Student: A serine at the very end of our target's sequence pairs backbone to backbone with an antibody Fv. The target is a DUF732 domain-containing protein from Vibrio: MKKSVTFRLIALALTLFTGTQAMALTVNPPPTTETFIQQARCGGYAAFLAKEANIPQYQDRMFKHIEQAAMTTLALNPDLTEGEAVVTAASEAARQLGWEQANAFHSGNMQTHQKMIMSQYIEQCS

The Fv starts as: VH: QITLKESGPTLVKPTQTLTLTCTVSGFSLTKSAVHWIRQPPGKALEWLGVILSKGETDYNAAFMSRLTITKDNSKNQVVLTMNNMDPVDTATYYCARAESGDFYFRYWGQGTLVTVSS VL: DIQMTQSPSSLSASVGDRVTITCKASQDISKYVAWYQQKPGKAPKLLIYDASNRATGVPDRFSGSGYGTDFTFTISSLQPEDIATYFCQQALIVFATFGQGTKLEIK

Tutor: All the structures and binding outcomes here are computed, with nothing measured experimentally. Numbering runs sequentially along each chain. I call binder residues heavy or light; the others are the target's.

Student: Heavy S53, in CDR-H2, only grazes target S126. Should I prioritize S53→P?

Tutor: Yes, predicted binding rises sharply, and this becomes the working design. The proline rests against I122, heavy K54 gains Q124 and C125, and heavy G55 adds a backbone hydrogen bond to S126. Proline's rigidity may shape the loop to fit the target's tail.

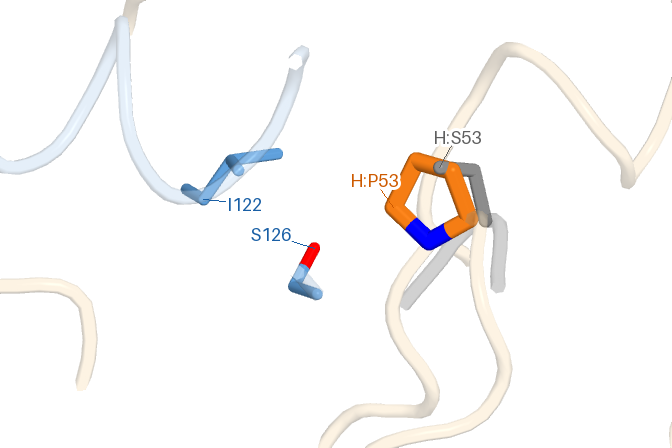
Heavy S53→P beside target I122 and S126, with the old side chain gray, the new orange and target residues blue. Only one of the repeated predictions is pictured each time, with dashes for its possible hydrogen bonds; the text goes by what most predictions agree on, which may be fewer bonds.

Student: Heavy K54 lies along that tail, while heavy D58 hydrogen-bonds to target Y58 and forms a salt bridge with R61. How does heavy K54→W/D58→Y compare?

Tutor: It probably underperforms the working design by a wide margin. No reliable pose emerges, so contacts cannot explain why, though losing the acid facing R61 is a plausible cost.

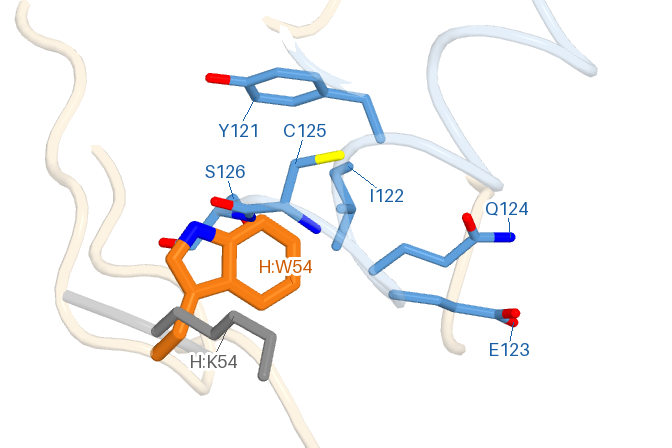
Heavy K54→W, overlaid on the earlier design's pose, near target Y121 through S126.

Student: Heavy L52 touches target I122 and S126, and light L92 touches target Q111 and Q114. Is heavy L52→V/light L92→K favourable?

Tutor: No, the prediction is unfavourable. The valine keeps both partners and the lysine hydrogen-bonds to both glutamines, but heavy P53 loses I122 and heavy K54 loses Q124 and C125. A less snug CDR-H2 may outweigh the new bonds.

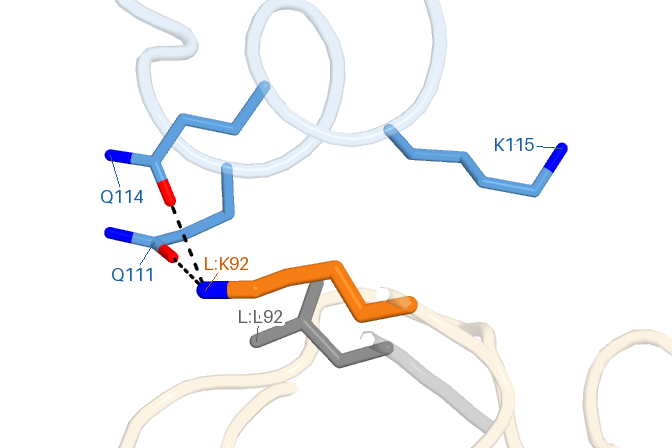
Light L92→K with target Q111, Q114 and K115.

Student: Heavy E56 forms salt bridges with target R61 and K64, and hydrogen bonds with H65 and Y121. How is binding after E56→L?

Tutor: It is predicted to be worse. Leucine still lies against R61, Y121 and S126, but those polar bonds vanish and the loop loses some hold on the tail. This basic patch seems to want a carboxylate.

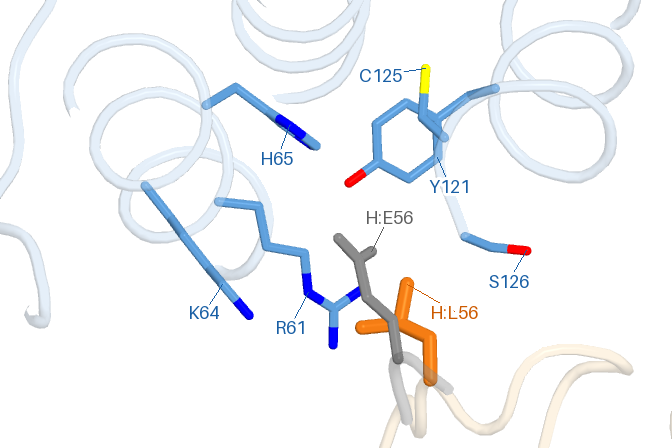
Heavy E56→L among target R61, K64, H65, Y121 and S126.

Student: Would heavy K54→Y, replacing the lysine against target Q124, C125 and S126, destabilise the complex?

Tutor: No, predicted stability stays about the same, and the working design keeps lysine. Tyrosine touches only S126 but preserves the backbone hydrogen bond there, suggesting that the other two contacts are dispensable.

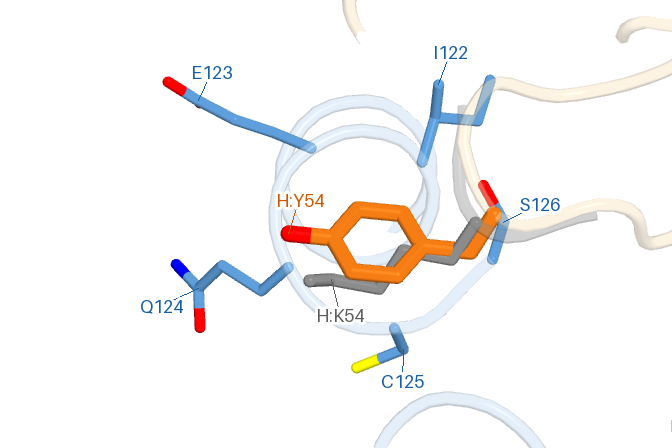
Heavy K54→Y alongside target I122 through S126.

Student: Heavy S100 in CDR-H3 skims target E123. Light Y32 in CDR-L1 hydrogen-bonds to target T112 and leans on K115. Is heavy S100→N/light Y32→S tighter or looser?

Tutor: Neither; expected affinity is similar, so the mutant is not carried forward. The asparagine reaches I122 and the serine hydrogen-bonds to K115, while light Y67 loses its bond to N109. Gains and losses may cancel.

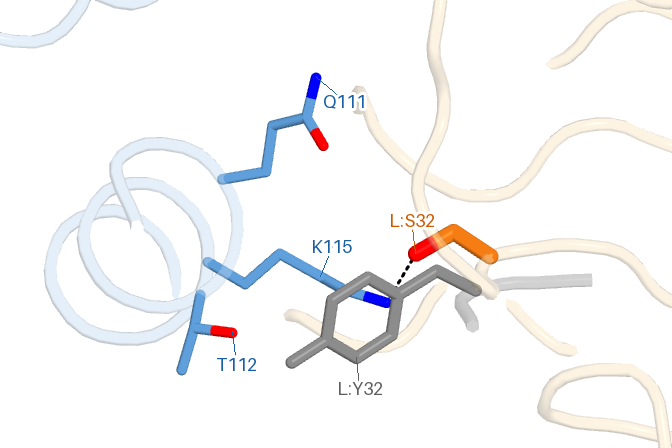
Light Y32→S with target Q111, T112 and K115.

Student: In CDR-L3, light A91 bonds through its backbone to target K115, and light I93 touches target I55. Is A91→S/I93→F worth prioritizing?

Tutor: Yes, modelled binding improves, and both substitutions join the working design. The serine hardly meets K115, but the phenylalanine spans A53, I55, Q114 and M118. Heavy D102 also gains a salt bridge with K115. The larger ring plausibly fills a mostly hydrophobic patch, although neither substitution can be credited separately.

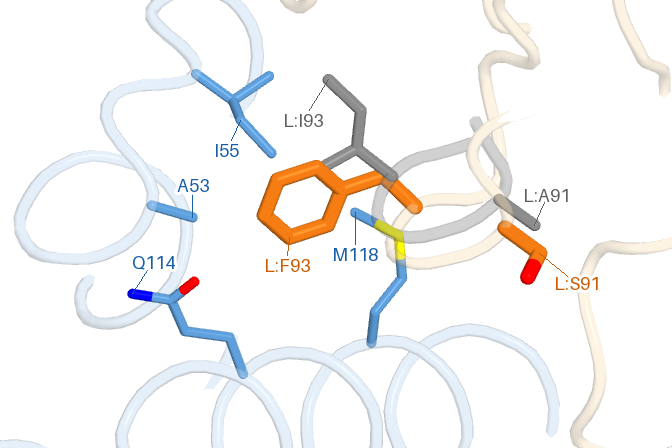
Light A91→S/I93→F with target A53, I55, Q114 and M118.

Student: Heavy D58 now bonds to target Q57, Y58 and R61, and light Y32 still bonds to target T112. How do you rate heavy D58→E/light Y32→F?

Tutor: It probably falls far short of the working design. Glutamate keeps Y58 and R61 but loses the Q57 bond, phenylalanine has no hydroxyl for T112, and heavy P53 leaves I122. The longer acid may displace CDR-H2, but either substitution could be responsible.

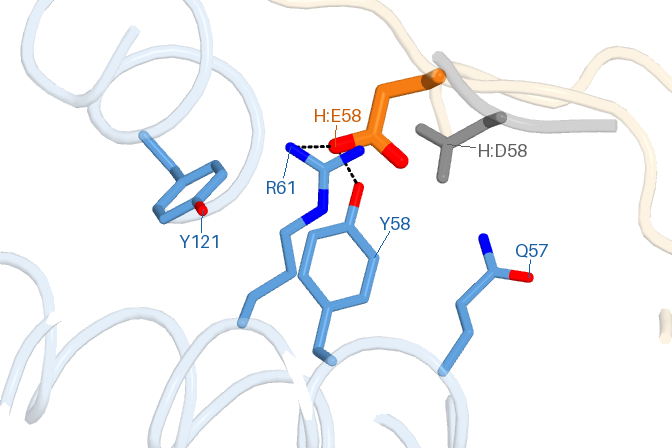
Heavy D58→E with target Q57, Y58, R61 and Y121.

Student: Heavy G101 makes backbone hydrogen bonds to target K115 and S119, and heavy D102 pairs with that same lysine. Is G101→Y/D102→R a favourable change?

Tutor: No, it is predicted to be strongly unfavourable. Tyrosine contacts S119 and I122 without glycine's bonds, and arginine offers K115 only a backbone bond. Added bulk and a positive charge beside lysine could both hurt.

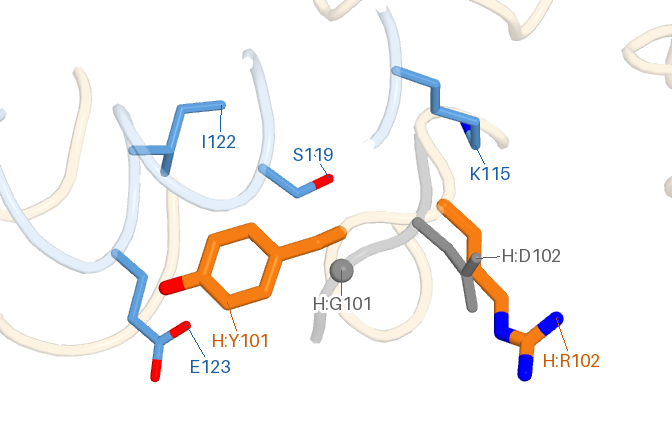
Heavy G101→Y/D102→R with target K115, S119, I122 and E123.

Student: Heavy K54 lines the target's last three residues, and light L92 touches target Q111. How does heavy K54→H/light L92→M bind?

Tutor: Worse than the working design, by prediction. Histidine keeps the S126 backbone bond and methionine adds Q114, but light S30 loses Q111 and light Y32 loses T112. CDR-L1 may shift, though the contacts single out no clear cause.

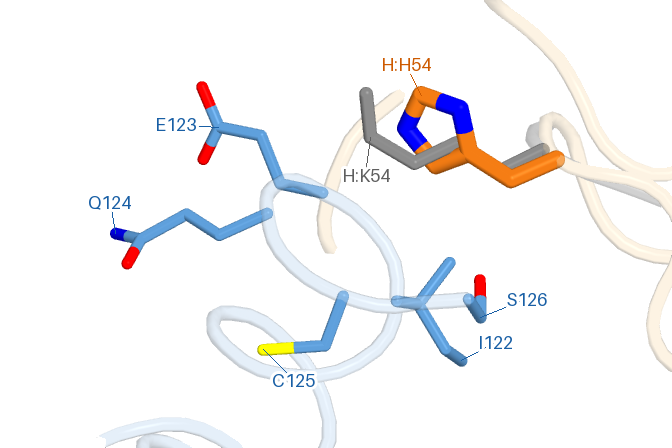
Heavy K54→H beside target I122 through S126.

Student: Light Y32 sits against target T112 and K115, and light L92 against target Q111. Would you expect Y32→T/L92→E to destabilise the complex?

Tutor: Yes, I expect a large loss of stability. Neither new residue holds a lasting contact, and heavy G101 loses both backbone bonds. Since the earlier mutant with light S32 holds its ground, tyrosine's absence alone may not explain this; giving up both positions' contacts might.

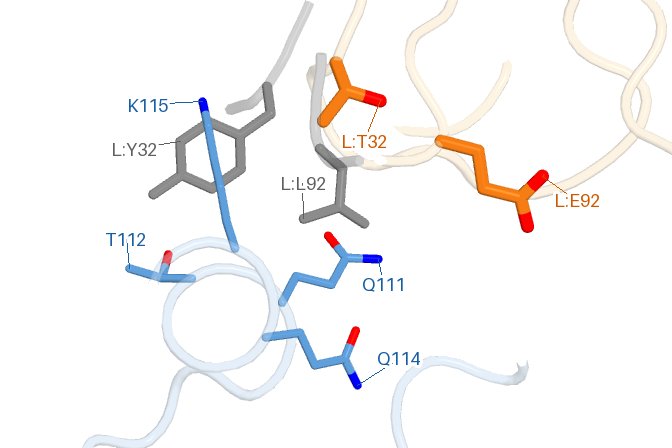
Light Y32→T/L92→E with target Q111, T112, Q114 and K115.

Student: Heavy F103 nestles against target K115, M118 and I122. Does F103→N make a tighter or looser binder?

Tutor: A much looser one is predicted. Asparagine merely brushes K115, and heavy E56 loses its salt bridge to K64. A small polar side chain apparently cannot replace the ring on this hydrophobic helix face.

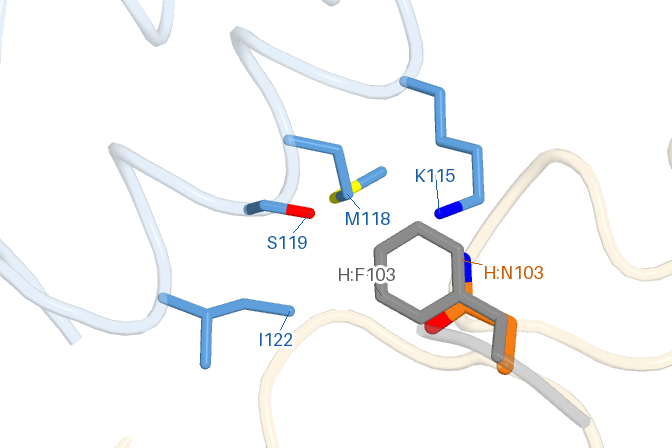
Heavy F103→N facing target K115, M118, S119 and I122.

Student: Light S91 scarcely reaches target K115, and light F95 rests on target I55. Should S91→T/F95→L be a priority?

Tutor: Yes, computed binding rises, and the working design takes both. Threonine makes a backbone hydrogen bond to K115, leucine keeps I55, and light L92 gains K115, although heavy G101 loses its backbone bonds. The pair may seat CDR-L3 better.

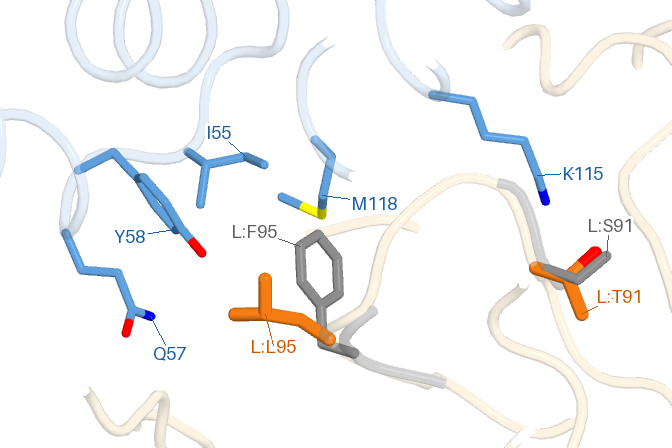
Light S91→T/F95→L with target I55, Q57, Y58, K115 and M118.

Student: With light L95 now against target I55, how does L95→D fare?

Tutor: It probably underperforms the working design. Aspartate leaves I55 and only grazes Q57, while heavy D58 loses target Y58 and light T91 loses its K115 bond. Phenylalanine and leucine both offer I55 a nonpolar surface, which a charged group presumably cannot.

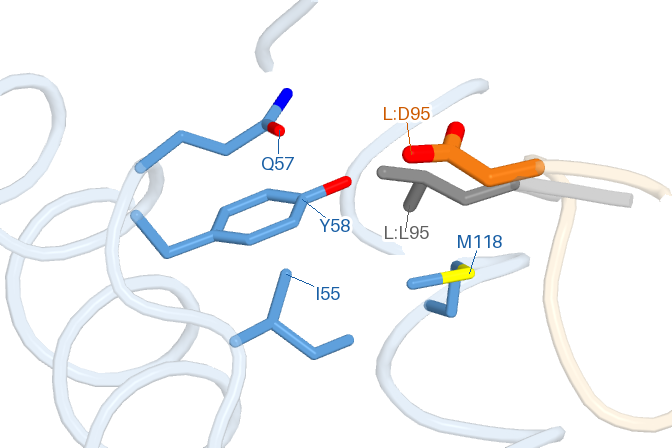
Light L95→D near target I55, Q57, Y58 and M118.

Student: Heavy F103 and light V94 share target M118 and I122, and the ring also touches K115. Is heavy F103→W/light V94→E favourable?

Tutor: No, the prediction is highly unfavourable. Tryptophan retains M118 and I122 but loses K115, and glutamate abandons its patch for a faint contact with Q57. Heavy K54 also loses its backbone bond to S126. Charge on a hydrophobic surface is a likely cost, and the bigger ring may add crowding.

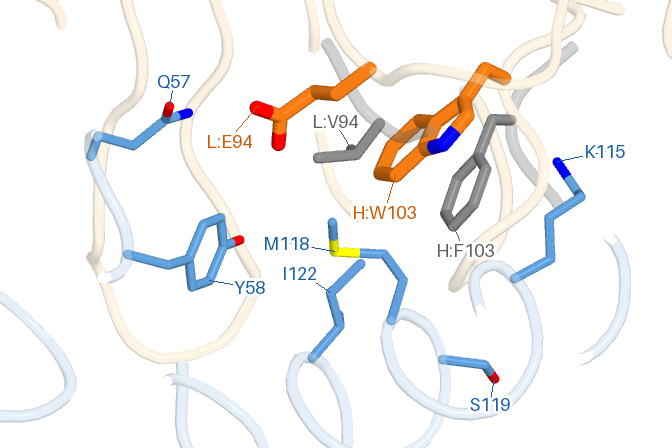
Heavy F103→W/light V94→E with target Q57, Y58, K115, M118 and I122.

Student: Which design comes out best overall?

Tutor: The one carrying heavy S53→P and light A91→T/I93→F/F95→L. It is predicted to bind far better than the start, with a confidently modelled interface: VH: QITLKESGPTLVKPTQTLTLTCTVSGFSLTKSAVHWIRQPPGKALEWLGVILPKGETDYNAAFMSRLTITKDNSKNQVVLTMNNMDPVDTATYYCARAESGDFYFRYWGQGTLVTVSS VL: DIQMTQSPSSLSASVGDRVTITCKASQDISKYVAWYQQKPGKAPKLLIYDASNRATGVPDRFSGSGYGTDFTFTISSLQPEDIATYFCQQTLFVLATFGQGTKLEIK

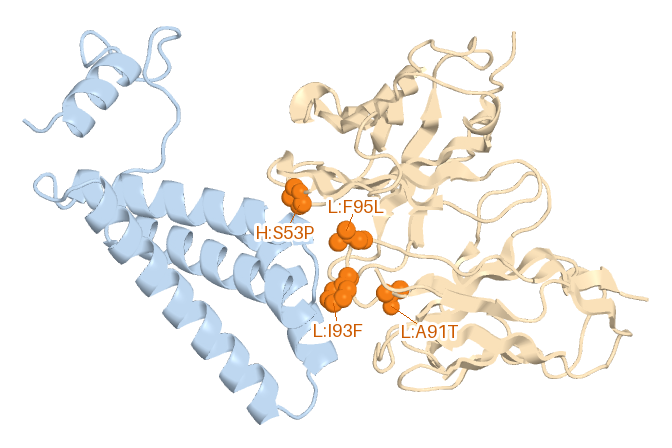
The final complex, with the target pale blue, the binder pale orange and side chains that differ from the start as orange spheres.

Student: So what does this target want from a binder?

Tutor: The predictions favour nonpolar cover for I55, M118 and I122, supplied by aromatic heavy F103 and light F93 and by aliphatic heavy L52, light V94 and light L95. They favour proline at heavy 53, with the following backbone bonded to S126. Around that core, they favour acids at heavy 56 and 58 facing R61 and at heavy 102 facing K115, while light Y32, T91 and L92 engage the stretch from Q111 to K115.

They disfavour a small polar residue at heavy 103, an acid at light 95 and loss of the acid at heavy 56. On the less certain evidence of paired substitutions, they also argue against charges at light 92 or 94, replacing heavy D58, and putting bulk and positive charge at heavy 101 and 102.